Student: A phenylalanine on a loop of this target, a protein-tyrosine-phosphatase from Sedimenticola, is ringed by side chains from an 86-residue minibinder. How does the binder sit around it?

The target sequence: MKKKKISLLMVCSANICRSPMAEGLMKRELMMRGLDHLVEVDSAGTHVFKPGHRPDKRAQQVADKGGINIRKLKARMISEEDFQRFDHILAMDEENLHSLQAICPEEYGDKLSLIMSYAPGSDAAEIPDPYFGNLLGFERVQGLLELGCRGLVEHLITRYGFS

The starting binder: DVIEEAKKAVEEFKEKYGLKEEGKELQFKMIELKEKDPEYRKRILKIAKKVKEEYEGELSEEAKKELKRIFGFILQYAMIYAEEQQ

A model of the two together, with the target as the first chain:
């Protein structure tokens, strides 16, 4: 009987900017550490207006520069099944976390955290929503996510005894 | 003042349809109901255009934060649909 992967869900509001970028970056970090066979990553949104919508073109562009292809990801709204299925549910900001807490069954509340809570030495507590900004805002989001994802990988190694 | 226009539009819709939601949940509900009120939809899109122009311009970071809080979901929705039209 094969051991199930540890599962992560990256969550922002609309699932077209921050959480697709986080999904891609986390997959890259896991692959670079040889952990992609032990951990799976998905993303969803708390308020998805258009299910199936591809990531914002600016998010795709910035991810491409980092060697990450998120073009085929599709926006989806988080469901009650996600709280049971996923081991860790990572919010991009406090607003996302509050939305998740409002619908999360009490027994799964420990699964919720801010992605930046794993970032070592970071002054930023949240990843800002870049939608209404320019490309530089998306580049800043990617830089913050790199810190958060690296810290999250270290956390998973420690917690699950990965080698 | 585009912030006051956005606030008024949101409150008028909330009262017209007897909505009890607040904040982002109110906006999400309004998006679901927009097809029931074509005149409101036209008003919202007009305000969204003004907000976009002001948002890119000289609004303070506090004003941007407040505008995003009261109108952000509606604005994002309008921009996504404008993107799909062309």
């Amino acid at each position: 009987m094969k051991k199930k992967k540890i599962s992560l869900l990256m969550v922002c509001s609309a699932n077209i900017c921050r959480s697709p970028m986080a999904e891609g970056l986390m997959k890259r970090e896991l692959m670079m550490r040889g952990l992609d066979h032990l951990v799976e990553v998905d993303s969803a949104g708390t308020h998805v207006f258009k299910p199936g919508h591809r990531p914002d073109k600016r998010a795709q562009q910035v991810a491409d520069k980092g060697g990450i292809n998120i073009r085929k990801l599709k926006a989806r709204m988080i469901s009650e099944e996600d709280f049971q299925r996923f081991d860790h549910i990572l919010a991009m900001d406090e607003e996302n976390l509050h939305s998740l807490q409002a619908i999360c069954p009490e027994e799964y509340g420990d699964k919720l955290s801010l992605i930046m809570s794993y970032a070592p030495g970071s002054d930023a507590a949240e990843i800002p929503d870049p939608y209404f900004g320019n490309l530089l805002g998306f580049e800043r989001v990617q830089g913050l996510l790199e810190l958060g994802c690296r810290g999250l990988v270290e956390h998973l190694i420690t917690r699950y005894g990965f080698s | 003042d585009v912030i006051e226009e956005a606030k008024k539009a949101v409150e008028e819709f909330k009262e017209k349809y007897g909505l009890k939601e607040e904040g982002k949940e109110l906006q999400f509900k309004m998006i679901e109901l927009k097809e029931k009120d074509p005149e409101y939809r036209k008003r919202i899109l007009k305000i969204a255009k003004k907000v976009k122009e002001e948002y890119e311009g000289e609004l303070s970071e506090e004003a941007k934060k407040e505008l995003k809080r009261i109108f952000g979901f509606i604005l994002q929705y309008a921009m996504i649909y404008a993107e799909e039209q062309q």

Tutor: Every structure and outcome we discuss is a computed prediction, plausible but unverified by measurement. That residue is target Phe49, touched by binder Phe28 and Ile31 from helix 2 and Gln76, Tyr77 and Ile80 from helix 5. Other target loop residues, including His47, Tyr131 and Phe132, offer further rings to pack against.

Student: The first round changes binder Tyr55 to Phe and Gln76 to Met. How does it rank against the start?

Tutor: Above it in predicted binding, so this becomes the working design. Position 55, in helix 3, still meets target Phe132, and 76 still meets target Phe49 and Tyr131. Binder Lys24 gains a hydrogen bond to target Ser13 and contact with His47. Both replacements shed polar groups, which may suit these aromatic neighbours, but neither can be credited alone.

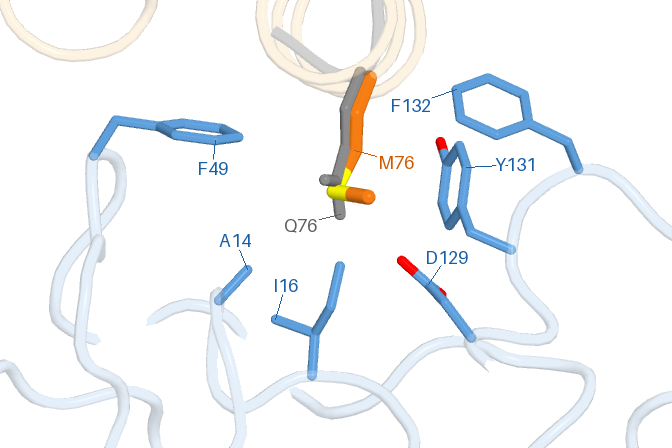
Binder Gln76 to Met, old side chain gray and new orange, with target residues including Phe49 and Tyr131 in blue. Only one of the repeated predictions is pictured each time, with dashes for its possible hydrogen bonds; a bond that most other predictions lack is treated as absent in the text.

Student: My colleague thinks Phe28 to Met weakens binding. Is that true?

Tutor: No, predicted binding is comparable, and Phe28 stays. Methionine keeps target His47, Val48 and Phe49 but loses target Met77, while binder Met79 leaves target Phe132. A flexible hydrophobic chain seems an adequate substitute for the ring.

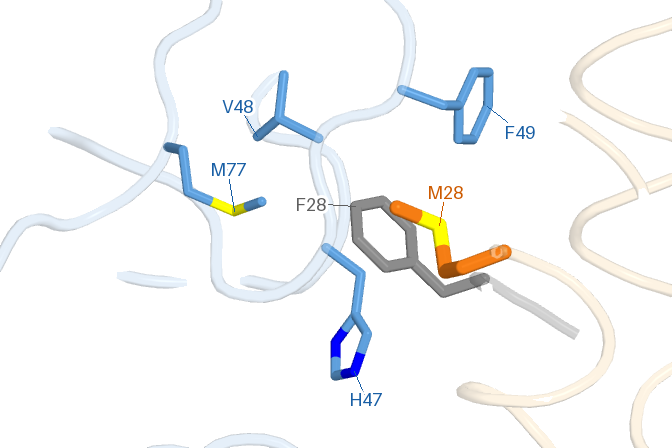
Binder Phe28 to Met, with target His47, Val48, Phe49 and Met77.

Student: Is Met79 to Ala, in helix 5, an upgrade?

Tutor: More of a predicted sidegrade, and it is not kept. Methionine lies against target Tyr131 and Phe132, whereas alanine only grazes Tyr131. New contacts may compensate: binder Ile80 and Glu84 pack against target Lys50, and binder Glu83 hydrogen-bonds to target His53.

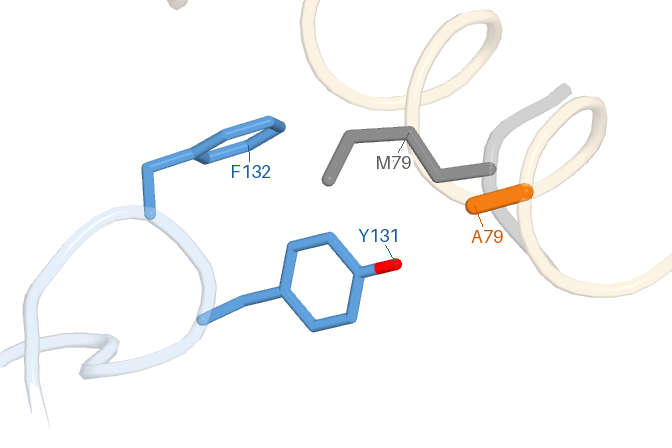
Binder Met79 to Ala, with target Tyr131 and Phe132.

Student: Is binding preserved, improved or reduced after Glu5 to Leu with Ile74 to Ala?

Tutor: Greatly reduced in the prediction, with no reliable placement of the binder. Neither Glu5, in helix 1, nor Ile74, in helix 5, steadily touches the target, so contacts don't explain it. The pair may disturb the binder's own fold.

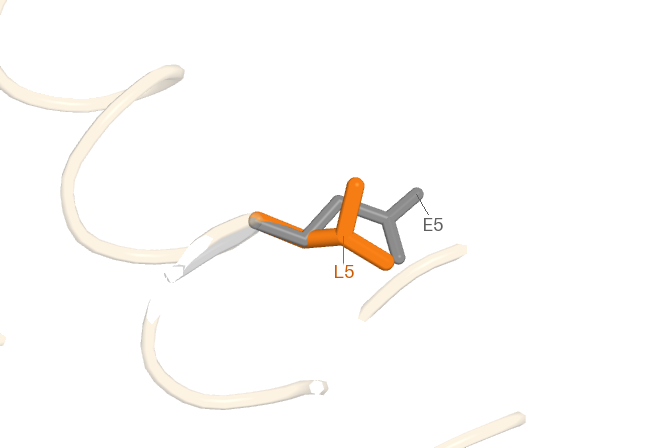
Binder Glu5 to Leu, overlaid on the earlier pose, with no target residue close enough to draw.

Student: Where does Phe28 to Leu rank?

Tutor: Level with the working design in predicted binding, so nothing changes. Leucine holds target His47 and Phe49 but gives up Val48 and Met77, and binder Met79 again loses target Phe132. Phenylalanine's extra reach appears dispensable.

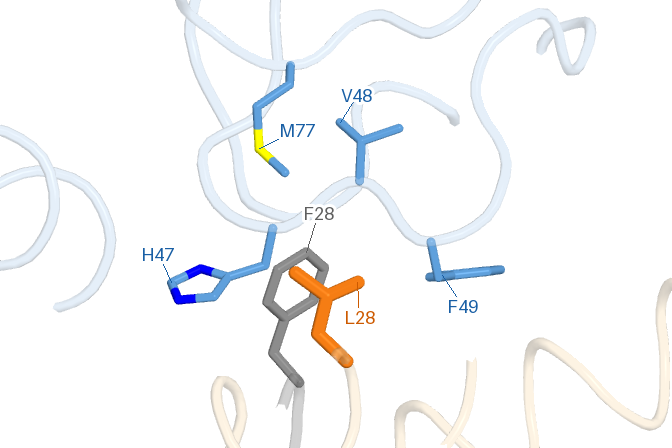
Binder Phe28 to Leu, with target His47, Val48, Phe49 and Met77.

Student: Does Phe73 to Leu bind more poorly, as my colleague suspects?

Tutor: No, it is predicted to bind more strongly, and Leu73 joins the working design. Either side chain reaches from helix 5 to target His47 and Phe49. With the partners unchanged, my inference is that the smaller leucine fits them more comfortably.

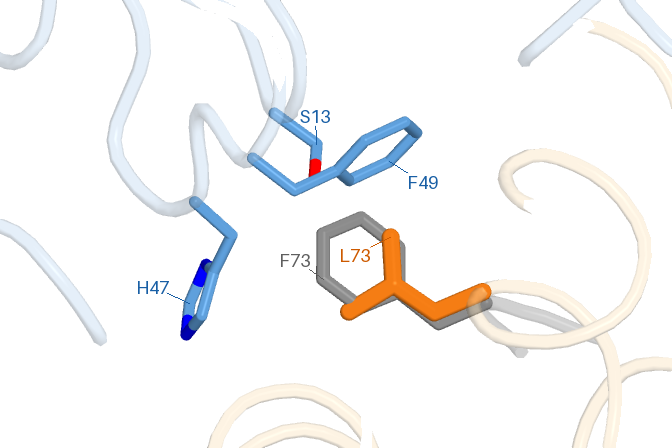
Binder Phe73 to Leu, with target Ser13, His47 and Phe49.

Student: Is Leu73 to Val an upgrade?

Tutor: No, a large predicted downgrade. Valine keeps target Phe49 but loses His47, and new packing between binder Glu84 and target Lys50 does not make up for it. Valine is probably too short, and its branch next to the backbone suits helices less well.

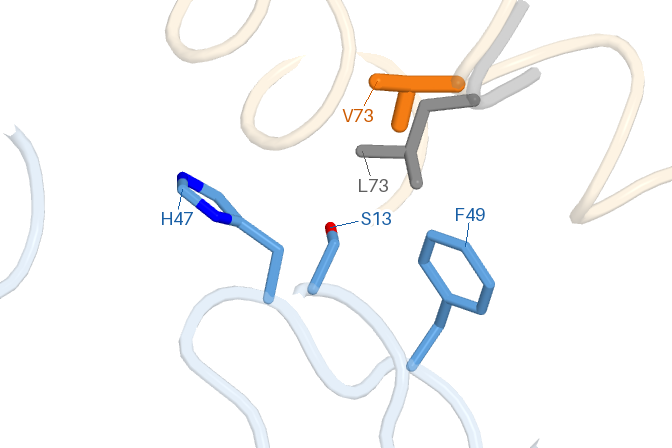
Binder Leu73 to Val, with target Ser13, His47 and Phe49.

Student: What happens to binding with Gly72 to Val?

Tutor: It is predicted to fall sharply. Glycine, in helix 5, just brushes target Phe132, and with valine the binder has no dependable bound position. The helix may pass too close to the target to house a side chain easily.

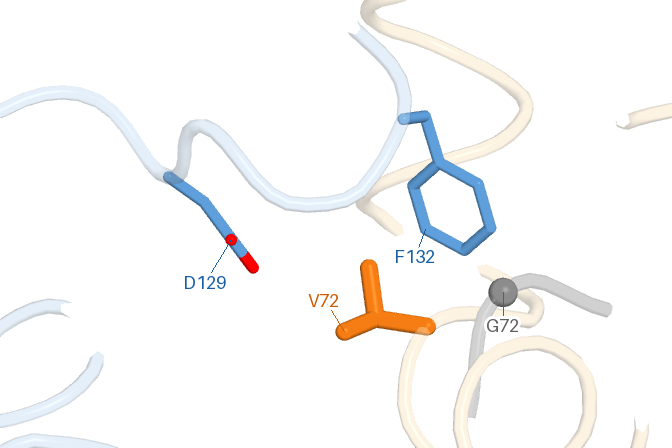
Binder Gly72 to Val, with target Asp129 and Phe132.

Student: How should Met76 to Tyr be ranked?

Tutor: Far below the working design in predicted binding. Methionine nestles against target Phe49 and Tyr131, but the tyrosine variant cannot be placed with confidence. A rigid, bulky ring may not fit where a flexible chain does.

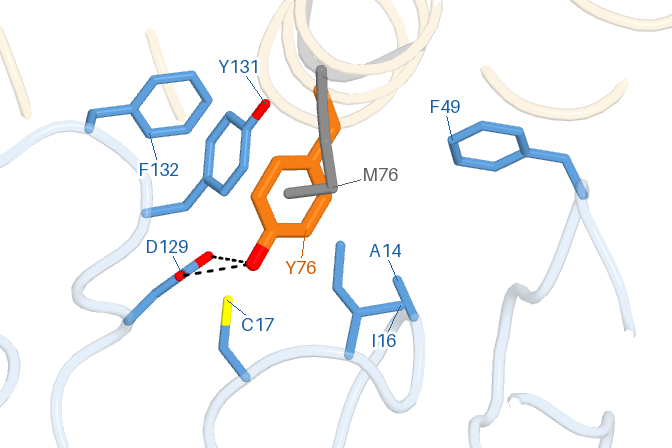
Binder Met76 to Tyr, with target residues including Ile16, Phe49 and Tyr131.

Student: My colleague expects weaker binding from Glu25 to Arg. Your opinion?

Tutor: The prediction agrees, by a wide margin. Glu25, in helix 2, rests against target His47 and hydrogen-bonds to it, while arginine leaves the binding arrangement uncertain. Being long, positive and unable to accept that bond, it plausibly makes a poor partner.

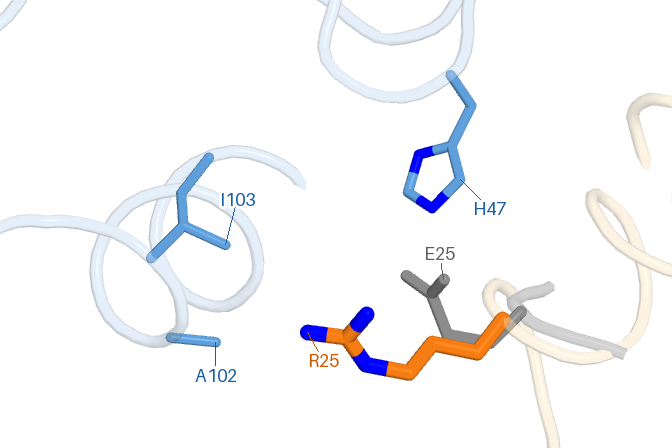
Binder Glu25 to Arg, overlaid on the earlier pose, with target His47, Ala102 and Ile103.

Student: Is Lys24 to Leu with Gly72 to Val an upgrade?

Tutor: No, a steep computed downgrade. In helix 2, Leu24 still touches target His47 and Glu95, but loses lysine's salt bridge to Glu95 and hydrogen bond to Ser13. Val72 presses on target Phe132, and binder Leu73 loses target Phe49. Since Val72 fares badly alone, the cost of losing lysine is unclear.

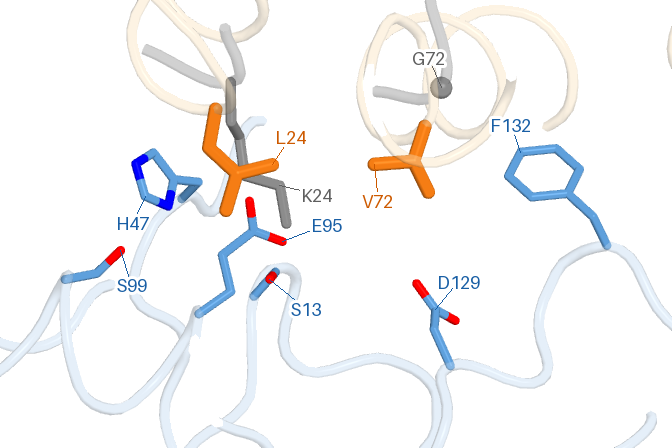
Binder Lys24 to Leu and Gly72 to Val, with target residues including Ser13, Glu95 and Phe132.

Student: Does Leu73 to Ile preserve, improve or reduce binding?

Tutor: It reduces predicted binding greatly. Both isomers touch target His47 and Phe49, though binder Lys24 loses its hydrogen bond to target Ser13. Isoleucine branches next to the backbone, as valine does, which suggests that shape matters here beyond size.

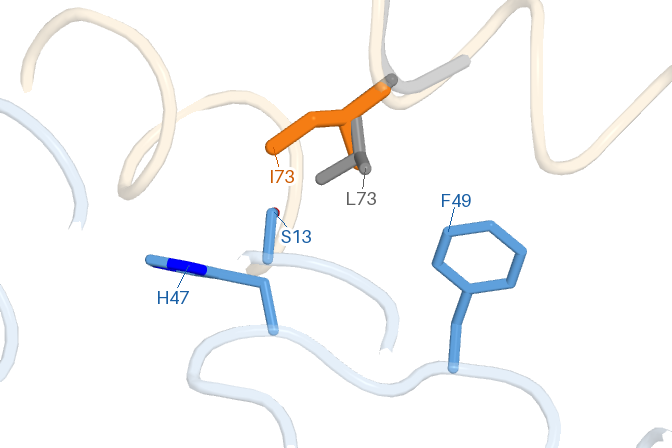
Binder Leu73 to Ile, with target Ser13, His47 and Phe49.

Student: Where does Lys34 to Ile stand against the working design?

Tutor: Above it in predicted binding, and Ile34 is carried forward. Neither residue at this helix 2 position makes lasting contact with the target, so the interface offers no explanation. Better packing within the binder is one possibility.

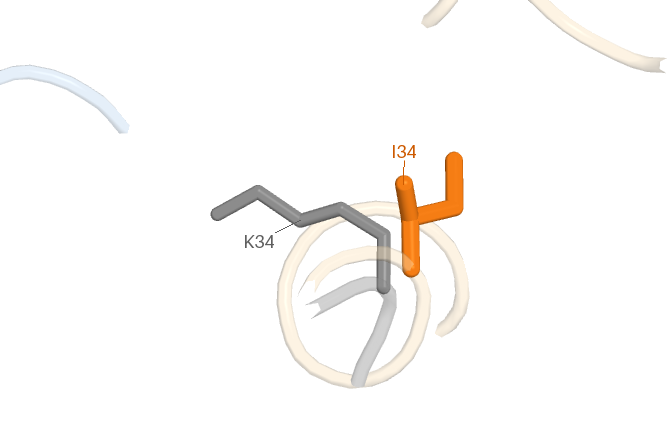
Binder Lys34 to Ile, with no target residue close enough to draw.

Student: This round pairs Lys24 to Glu with Met76 to Gln. Is binding poorer, as my colleague supposes?

Tutor: Yes, it is predicted to be far poorer, and no convincing complex emerges. Glutamate would face target Glu95 with a like charge in place of a salt bridge, and glutamine returns a polar group beside target Phe49 and Tyr131. Either could contribute.

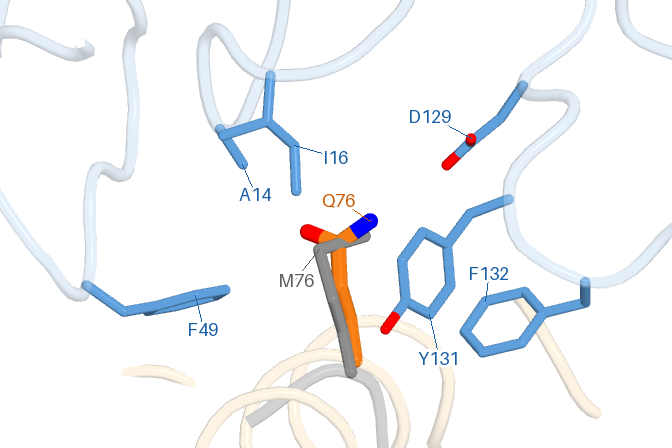
Binder Met76 to Gln, with target residues including Phe49 and Tyr131.

Student: Would you call Gly72 to Phe an upgrade?

Tutor: No, a major downgrade in modelled binding. Where glycine hardly reaches the target, the ring lies against Asp129 and Phe132, but binder Lys68 and Met79 both lose target Phe132. The added bulk seems to displace existing contacts.

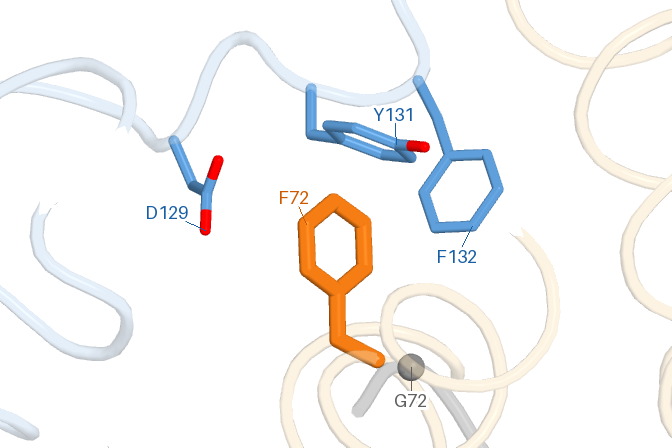
Binder Gly72 to Phe, with target Asp129, Tyr131 and Phe132.

Student: How does binding respond to Glu25 to Thr with Arg43 to Tyr?

Tutor: It is predicted to improve, and both enter the working design. Threonine keeps the hydrogen bond to target His47 without glutamate's packing, so a negative charge seems unnecessary. Position 43, in helix 3, has no stable target contact before or after. Binder Lys24 now packs against target Ser13 and nears the like charge of target Arg18. Which replacement helps is unresolved.

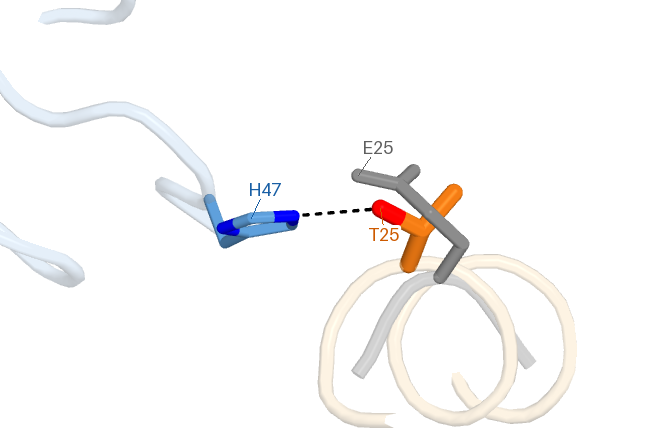
Binder Glu25 to Thr, with target His47.

Student: How does Lys24 to Arg with Met79 to Trp rank?

Tutor: Below the working design in predicted binding. Arginine keeps lysine's contacts, including the salt bridge to target Glu95, and remains near target Arg18. Tryptophan keeps target Tyr131 and Phe132. Extra bulk may be unwelcome, but the contacts don't reveal the cause.

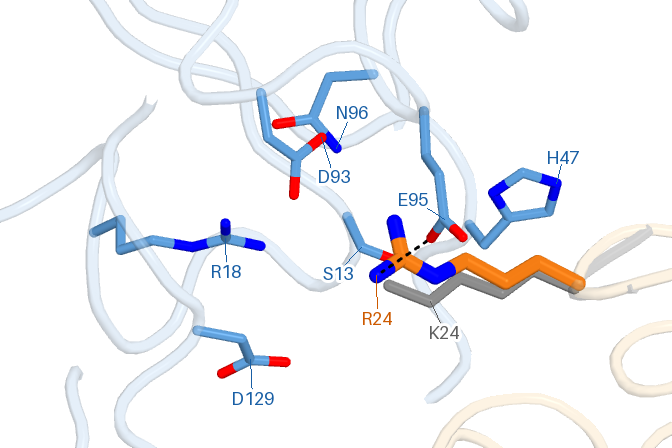
Binder Lys24 to Arg, with target residues including Ser13, Arg18, His47 and Glu95.

Student: My colleague thinks Tyr77 to His with Ile80 to Leu weakens binding. Do you agree?

Tutor: Yes, the predicted loss is large. Both helix 5 positions still touch target Phe49, so the partners alone don't explain it. A smaller, more polar ring or a shifted branch may fit that phenylalanine less snugly.

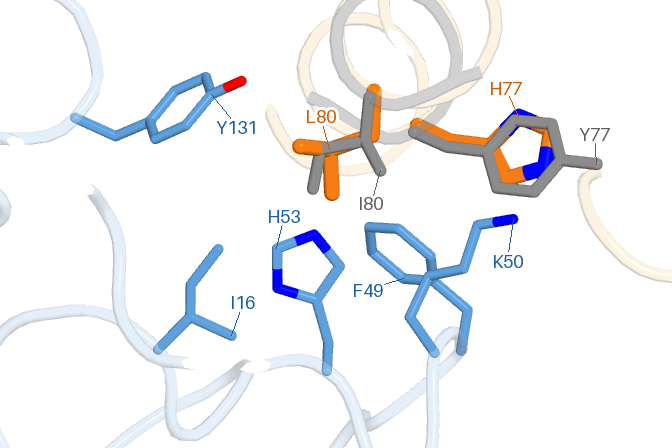
Binder Tyr77 to His and Ile80 to Leu, with target residues including Phe49, Lys50 and His53.

Student: Which design comes out best overall?

Tutor: The one carrying Thr25, Ile34, Tyr43, Phe55, Leu73 and Met76. It is predicted to bind far better than the start, with a confidently modelled interface.

Its sequence: DVIEEAKKAVEEFKEKYGLKEEGKTLQFKMIELIEKDPEYRKYILKIAKKVKEEFEGELSEEAKKELKRIFGLILMYAMIYAEEQQ

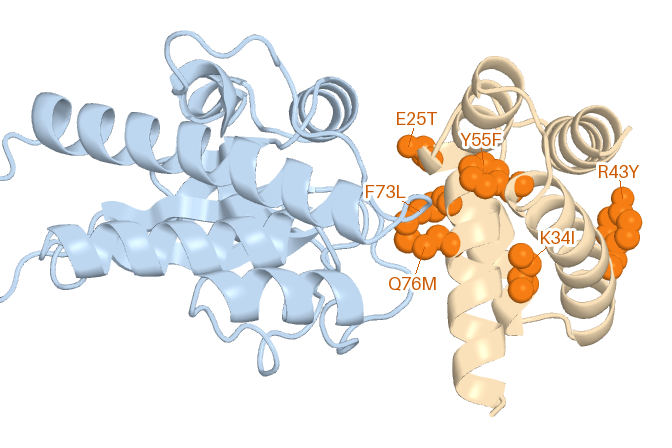
The final complex, target pale blue and binder pale orange, with side chains that differ from the start as orange spheres.

Student: So what does this target want from a binder?

Tutor: The predictions favor well-fitted hydrophobic side chains against its aromatic loops. Target Phe49 is surrounded by binder Phe28, Ile31, Leu73, Met76, Tyr77 and Ile80. Position 73 prefers leucine, whereas 28 also accepts methionine or leucine. Target Phe132 meets binder Phe55, Lys68, Leu75 and Met79, though 79 tolerates alanine.

Among polar contacts, they favor binder Lys24 pairing with target Glu95, and a hydrogen-bonding residue such as Thr25 facing target His47. Binder Glu84 bridges to target Lys50, but its importance is untested. Away from the interface, Ile34 is favored too.

They disfavor valine or phenylalanine in place of Gly72, branching next to the backbone at 73, tyrosine at 76 and arginine at 25. Replacing Lys24, Tyr77 or Ile80 also looks risky, although that evidence comes only from paired replacements.